Target, phosphoribosyl-ATP pyrophosphohydrolase: MTDPKTLTSVAEFHKTFQHPILDQPTIPAEKRCELRVSLIAEELKELEEAIQNKDLVEIADALCDIQYVLSGAVLEFGLKDKFNALFEEVQRSNMSKACKSVKEAEETMKYYKEEKGVDSYYKEVDGLFLVFREGDNKTLKSIYYSPADLKSIIEQ

Starting design, a 68-residue minibinder: QSVVSDLVNDYGFYADVTLDRMQRVARFLAAGAGENERNYRKQYARLEGRRAELLELHRAAVRELAAQ

The predicted pose of the binder on its target:
Amino acid sequence: MTDPKTLTSVAEFHKTFQHPILDQPTIPAEKRCELRVSLIAEELKELEEAIQNKDLVEIADALCDIQYVLSGAVLEFGLKDKFNALFEEVQRSNMSKACKSVKEAEETMKYYKEEKGVDSYYKEVDGLFLVFREGDNKTLKSIYYSPADLKSIIEQ
Amino acid sequence: QSVVSDLVNDYGFYADVTLDRMQRVARFLAAGAGENERNYRKQYARLEGRRAELLELHRAAVRELAAQ
């Protein structure tokens, strides 16, 4: 898996300006953690200000800066070599909320009917099958949803 | 040691980044901020407070490094 540009470019910046890059998963010293949190918080505040000013260029700048300091935190927590796998596992988990087949959707509908007394139907959306509660059309999570297992990736 | 030295470097670096952002906001004000003037003045004041905080952290880290 090729590392994302947003991580490798920020690593180059950290090397140039002598900001920390750790090779192994680490919770750094408390003041380092406080600094990383404050950097992210500052860029979020600047995004809010850019939105208030209705300034799309400033919004774009703030979004880039949020990504920049987020990548810096990834480097400082020693996650550079694992972050793609971590994000792919989060993505897999998030997408498992949708059913992958008609069979899964029908099993999900049966579960909600039998266990919750909820009537539902499904629709195909881009090759996936979303289950909806009758009445208000709330999306119901697939019974095959599984949460992300990040611990196993960090510990590899 | 390594932690304190890294903090000295980084607090100073980000205090300077904050000053650069303050100067950018000042240029927006000078160019005519229109209905955004109040917002930019509020942002400038907030950034002044942040820079002061980072400079104090930098100064404390410098004292700690010198005492080792």

The site is mostly helical. On one side, target Phe13, Phe17, His19, Leu35 and Leu39 offer aromatic and aliphatic surface to binder helix 1. On the other, an acidic stretch including target Glu42, Glu46, Glu49 and Glu58 faces both binder helices. Below, residues not labelled as the target's belong to the binder.

All structures and binding effects here are computed, not measured.

## Design 1

F13W+R21E+R46K is predicted to be highly unfavorable for binding relative to the start. The variant cannot be placed reliably, so its contacts are unknown. Arg21 originally forms salt bridges with target Glu46 and Asp61, which would probably repel a glutamate, though the other mutations may contribute.

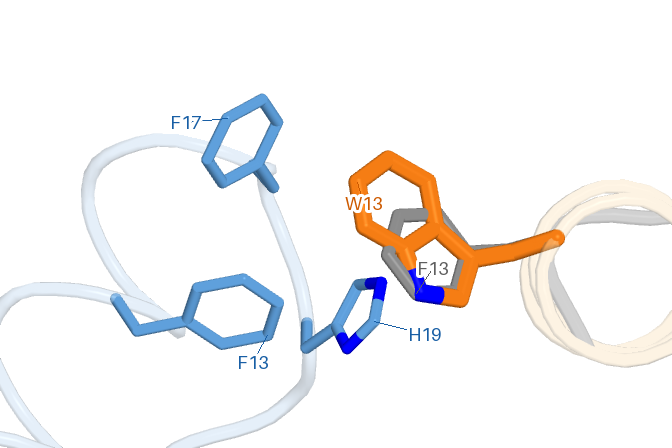
F13W beside target Phe13, Phe17 and His19, with the old side chain gray, the new one orange and target residues blue. The close-ups each come from a single predicted structure, whose polar contacts are dashed; the text follows the consensus of the predictions, so the two can differ.

## Design 2

The F13N+R21H+L47M variant binds far worse in the prediction, with no dependable pose. Asparagine removes the ring that lies against target Phe13, Phe17 and His19, while a mostly neutral histidine is a poor substitute for Arg21 among acids. The original Leu47 only grazes the target.

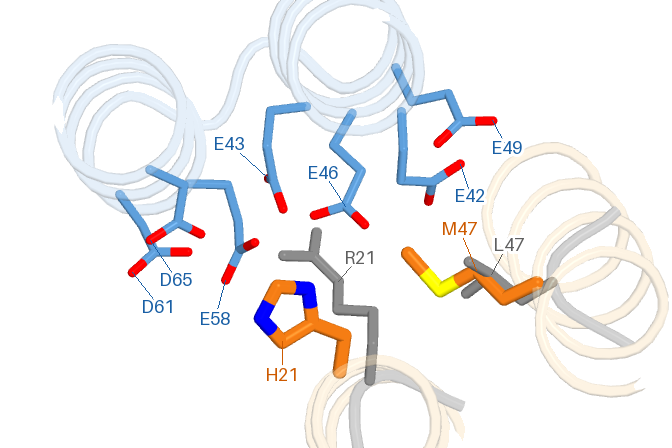
R21H and L47M near target Glu42, Glu46 and Asp61.

## Design 3

With Y40L+Q43R, the binder is expected to bind much as before. Arg43 trades a hydrogen bond to target Glu49 for salt bridges with target Glu46, Glu49 and Glu58. However, Arg21 loses target Glu46, and Leu40 scarcely reaches target Asn53, so gains and losses may cancel. The start remains the running best.

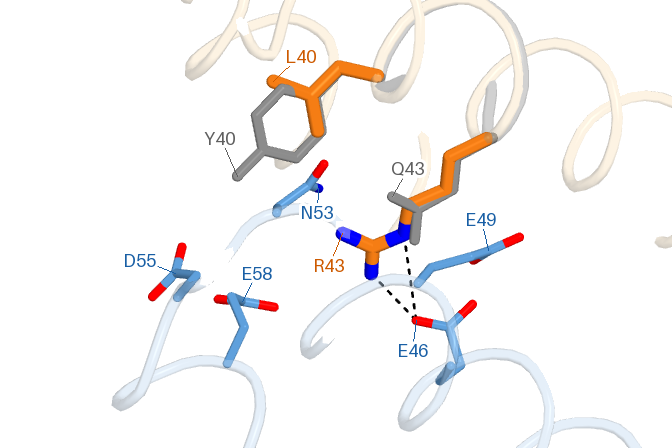
Q43R and Y40L with target Glu46, Glu49, Asn53 and Glu58.

## Design 4

For D6I+F28L, the computed verdict is an impaired binder. Ile6 still rests on target Pro20, but Leu28 gives up most of the ring's contact with target Glu58. Asn9 also loses its hydrogen bond to the target Gln18 backbone, and Arg24 its salt bridge to target Asp61.

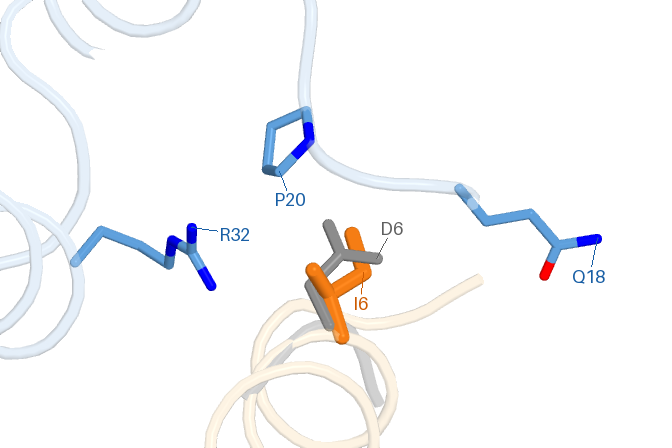
D6I beside target Gln18, Pro20 and Arg32.

## Design 5

F28M+N36S is modelled as unfavorable for binding. Ser36 keeps the hydrogen bond to the backbone of target Asn53 but no longer packs against that residue, and Asn39 loses its own bond to it. Met28 leaves target Glu58 and only brushes target Asp55. Looser packing here may explain the decline.

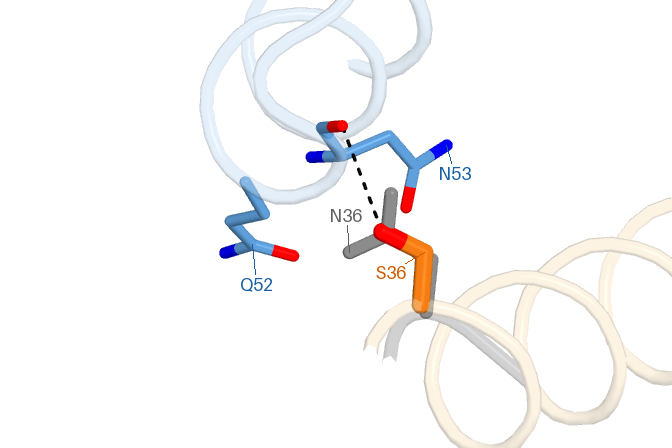
N36S beside target Gln52 and Asn53.

## Design 6

The L7M+Y11K+R46K variant is predicted to bind far worse, and its placement is uncertain. Originally, Leu7 lies against target Lys31 and Arg32, and Tyr11 covers target Leu35. Lysine at 11 plausibly suits neither that hydrophobic spot nor its basic neighbors, but its effect is not isolated.

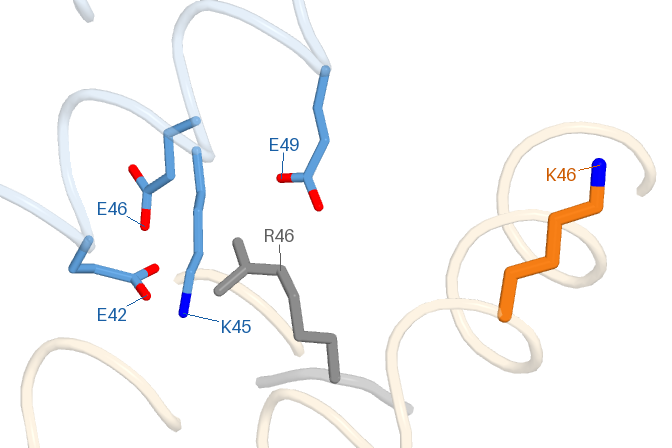
R46K laid onto the earlier pose, near target Glu42, Lys45, Glu46 and Glu49.

## Design 7

With Y14L+R50K, the binder is expected to bind far less avidly. No reliable pose emerges. Leucine cannot reproduce the hydrogen bond from Tyr14 to target His19 and may fit less well against target Leu39. Lysine keeps the charge of Arg50 but lacks the broad guanidinium group that pairs with target Glu42.

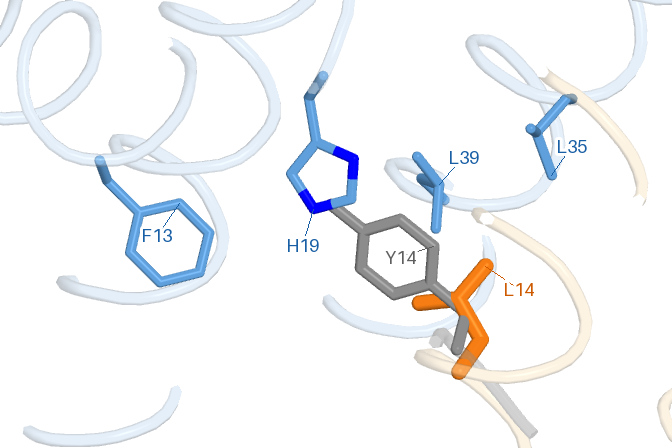
Y14L among target Phe13, His19, Leu35 and Leu39.

## Design 8

The predicted verdict on D6E+Y11I+F13Y is a weaker binder. Ile11 and Tyr13 retain their predecessors' packing partners, while Glu6 only skims target Pro20 and Arg32, and Tyr14 loses its hydrogen bond to target His19. These modest shifts point to no single cause.

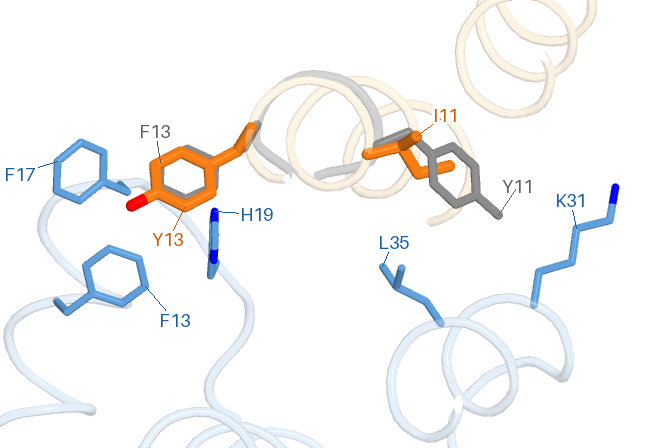
F13Y and Y11I with target Phe13, Phe17, His19 and Leu35.

## Design 9

Y14M+L47T+E64Q is computed to be very unfavorable for binding, leaving no trustworthy pose. Leu47 and Glu64 make only marginal contact beforehand, so the likeliest cause is losing the Tyr14 ring and hydroxyl beside target His19 and Leu39.

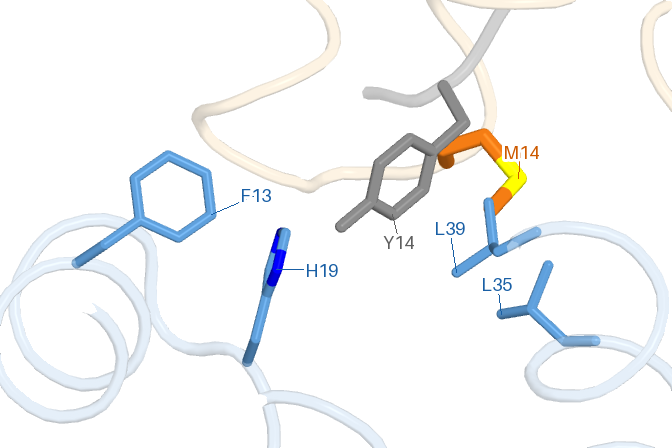
Y14M laid onto the earlier pose, near target His19 and Leu39.

## Design 10

The D10S+Q43K variant is predicted to bind better. Ser10 replaces a salt bridge to target Arg32 with a hydrogen bond, and Asp6 gains a backbone hydrogen bond to the same residue. Lys43 stays against target Glu49, and both it and Arg46 now pair with target Glu46.

Extra positive charge facing the acids plausibly outweighs the losses: positions 10 and 14 let go of target His19, and Arg24 of target Asp61. Both mutations enter the running best.

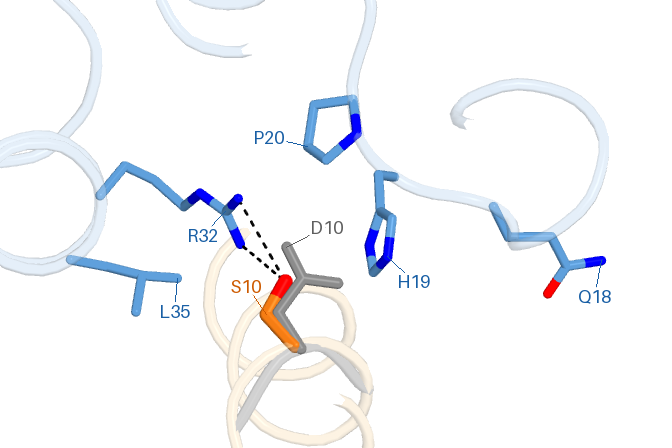
D10S near target His19, Pro20 and Arg32.

## Design 11

With F13L+K43R, the binder is expected to bind less avidly than the new running best. Leu13 loses target Phe17. Arg43 adds salt bridges to target Glu49 and Glu58, but Arg21 loses its bridge to target Glu46, as in design 3. The arginines may compete, leaving little to offset the missing aromatic contact.

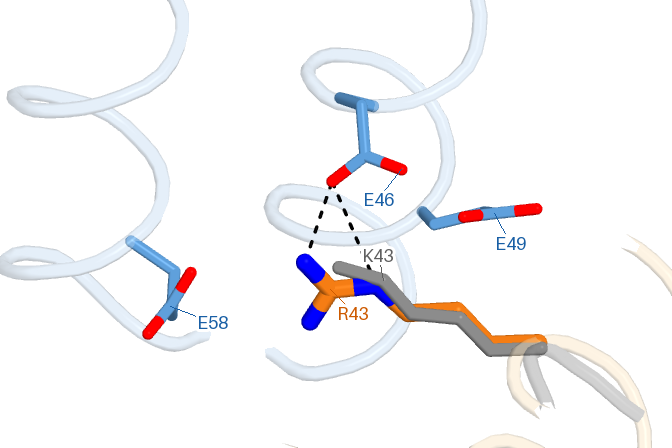
K43R with target Glu46, Glu49 and Glu58.

## Design 12

For D20E+Q23R+F28K, the modelled verdict is an improved binder. Phe28 has no persistent contact in the running best, whereas Lys28 forms salt bridges with target Asp55 and Glu58. Positions 20 and 23 make no stable contact before or after, so lysine is the likeliest contributor, though it is not tested alone. All three mutations carry forward.

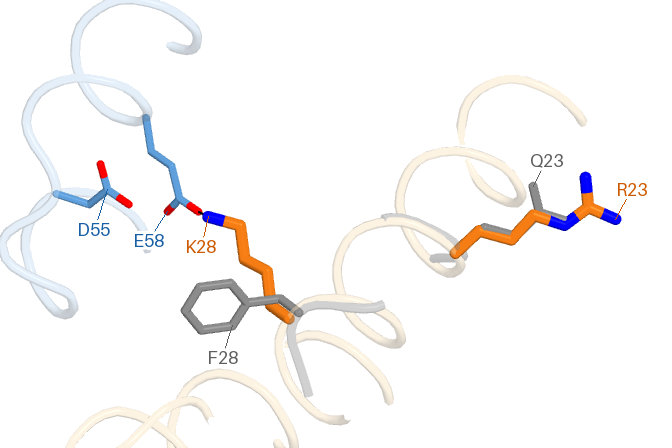
F28K and Q23R with target Asp55 and Glu58.

## Design 13

G49P+E56R+R59D is predicted to be roughly neutral for binding. None of these helix 2 positions engages the target consistently. Proline can disrupt a helix, and Lys28 loses its bridge to target Asp55, yet no net cost shows. The running best is unchanged.

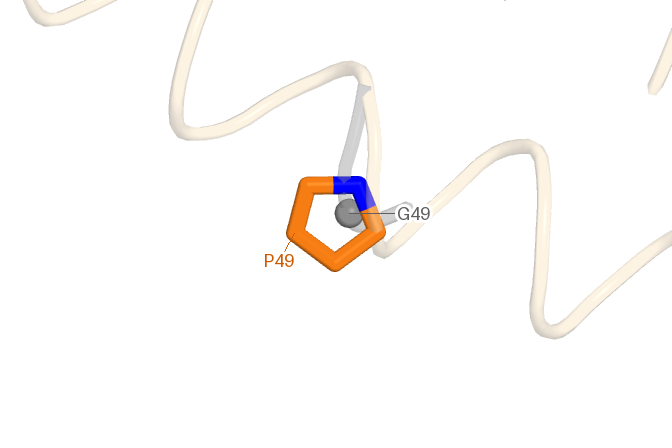
G49P, with no target residue close enough to draw.

## Design 14

The R46K+L47V variant binds far worse in the model. Arg46 spans target Glu42, Glu46 and Glu49, whereas Lys46 holds only the last. Tyr40 also loses a hydrogen bond to target Glu58, while position 47 stays marginal. Since charge is conserved, arginine's reach and ability to bond in several directions probably matter, although valine's low helix propensity could contribute.

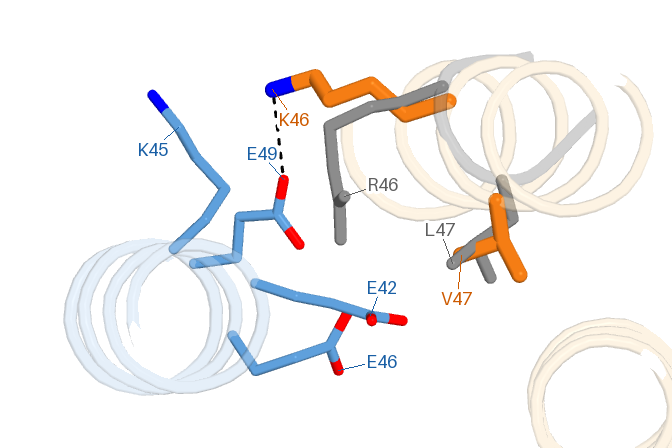
R46K and L47V with target Glu42, Lys45, Glu46 and Glu49.

## Design 15

With Y14Q+K43L+E64T, the binder is expected to bind much less tightly. Leu43 cannot form the salt bridge to target Glu46, and Arg46 loses that partner too. Gln14 still meets target Leu39, but offers a polar amide to a hydrophobic side chain. Position 64 remains unengaged, and new bridges from Arg24 to target Glu58 and Asp61 apparently do not compensate.

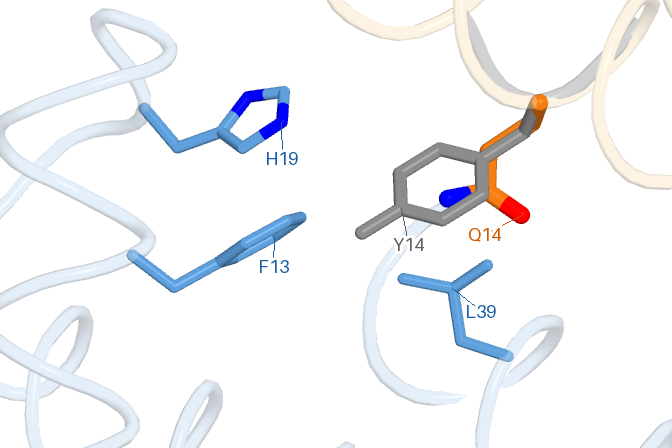
Y14Q beside target Phe13, His19 and Leu39.

## Design 16

The computed verdict on D16G+R38P+E56R is a better binder. None of these positions holds a lasting contact with the target before or after, so the contacts do not explain the gain. This becomes the running best.

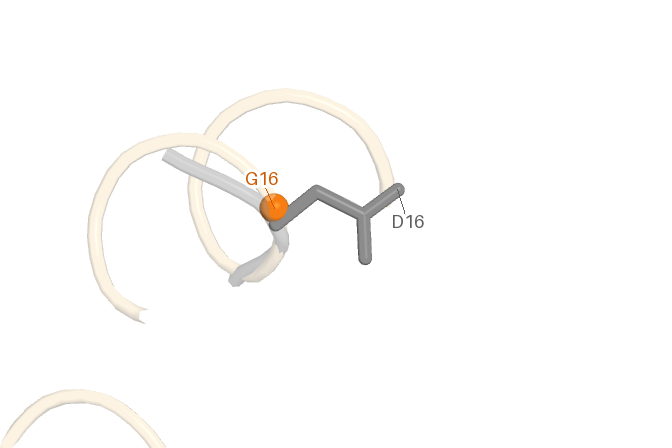
D16G, with no target residue near enough to show.

## Design 17

S10G+R21Y+Y40R is predicted to be strongly unfavorable for binding, and the pose is unresolved. In the running best, Arg21 bridges target Glu42, Glu43, Glu46 and Asp65, which neutral tyrosine cannot do. Also removed are the Ser10 hydroxyl by target Arg32 and the Tyr40 side chain that bonds to target Asn53 and Glu58. Any of these losses could matter.

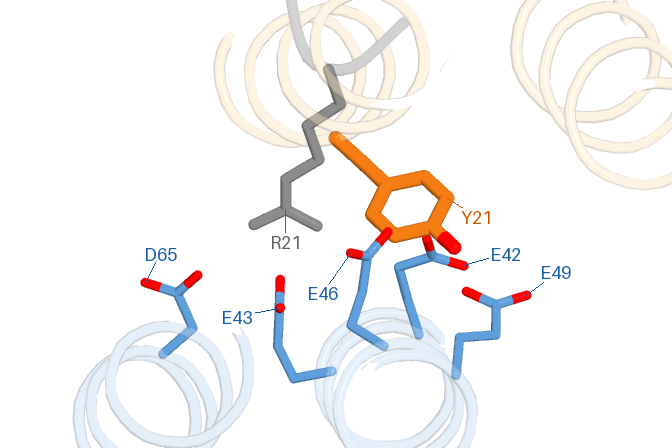
R21Y laid onto the earlier pose, among target Glu42, Glu43, Glu46 and Asp65.

## Design 18

The Y11L+F13M variant is modelled to bind worse. Met13 keeps the same partners as phenylalanine, but Leu11 hardly reaches target Leu35. Together with design 8, this suggests that the shapes of the original rings matter beyond hydrophobicity alone.

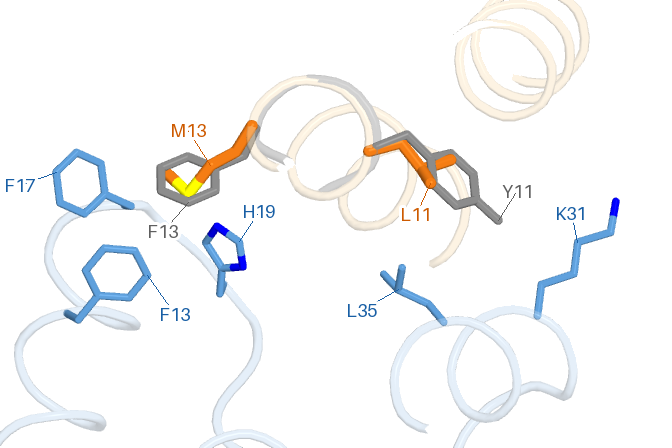
F13M and Y11L with target Phe13, Phe17, His19 and Leu35.

## Design 19

With F13L+Y14H+Y40V, the binder is expected to bind less avidly. Leu13 again misses target Phe17, while His14 stays against target Leu39. Short, nonpolar Val40 gives up target Asn53 and Glu58, and Asn36 loses its bond to the target Asn53 backbone. Both ends of the interface appear to loosen.

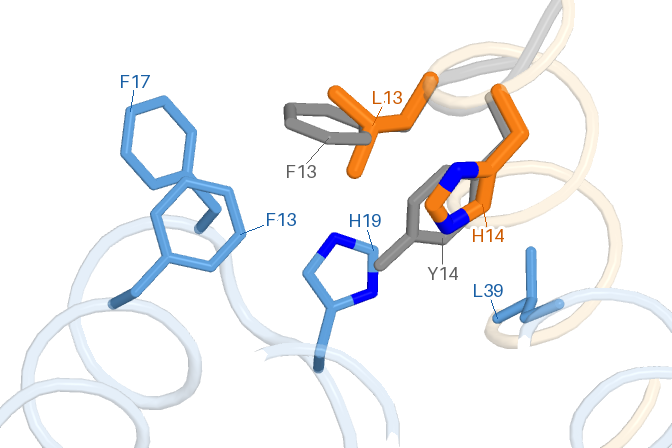
F13L and Y14H with target Phe13, Phe17, His19 and Leu39.

## Overall best

Design 16 is the overall best, with a confidently modelled interface and far better predicted binding than the start. It carries D10S+D16G+D20E+Q23R+F28K+R38P+Q43K+E56R.

Its sequence: QSVVSDLVNSYGFYAGVTLERMRRVARKLAAGAGENEPNYRKKYARLEGRRAELLRLHRAAVRELAAQ

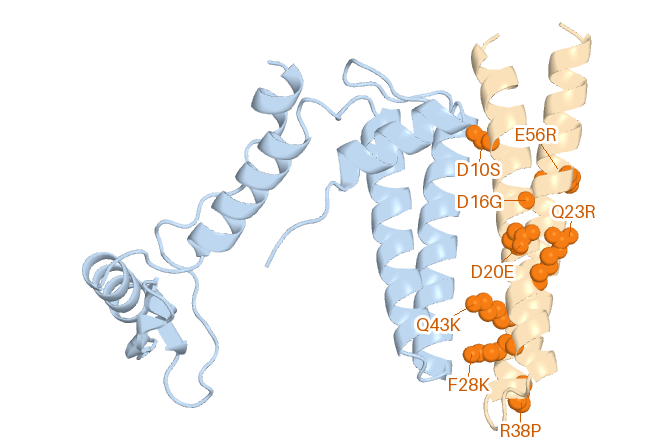
The final complex, with the target pale blue, the binder pale orange and side chains that differ from the start as orange spheres.

## What this target wants

The predictions favor positive side chains along the acidic stretch: arginine at 21 and 46, where each spans several carboxylates, Arg50 by target Glu42, Lys43 by target Glu46 and Lys28 by target Asp55.

On the hydrophobic side, they favor Tyr11 on target Leu35, Tyr14 on target Leu39, and binder Phe13 against target Phe13, Phe17 and His19. Hydrogen bonds complete the interface, from Ser10 to target Arg32 and from Asn36, Asn39 and Tyr40 to target Asn53.

They argue against removing the charge at 21 or 43, substituting lysine for Arg46, or replacing the rings at 11, 13 and 14, even with similar residues. Because every design combines mutations, these position-by-position preferences remain inferences.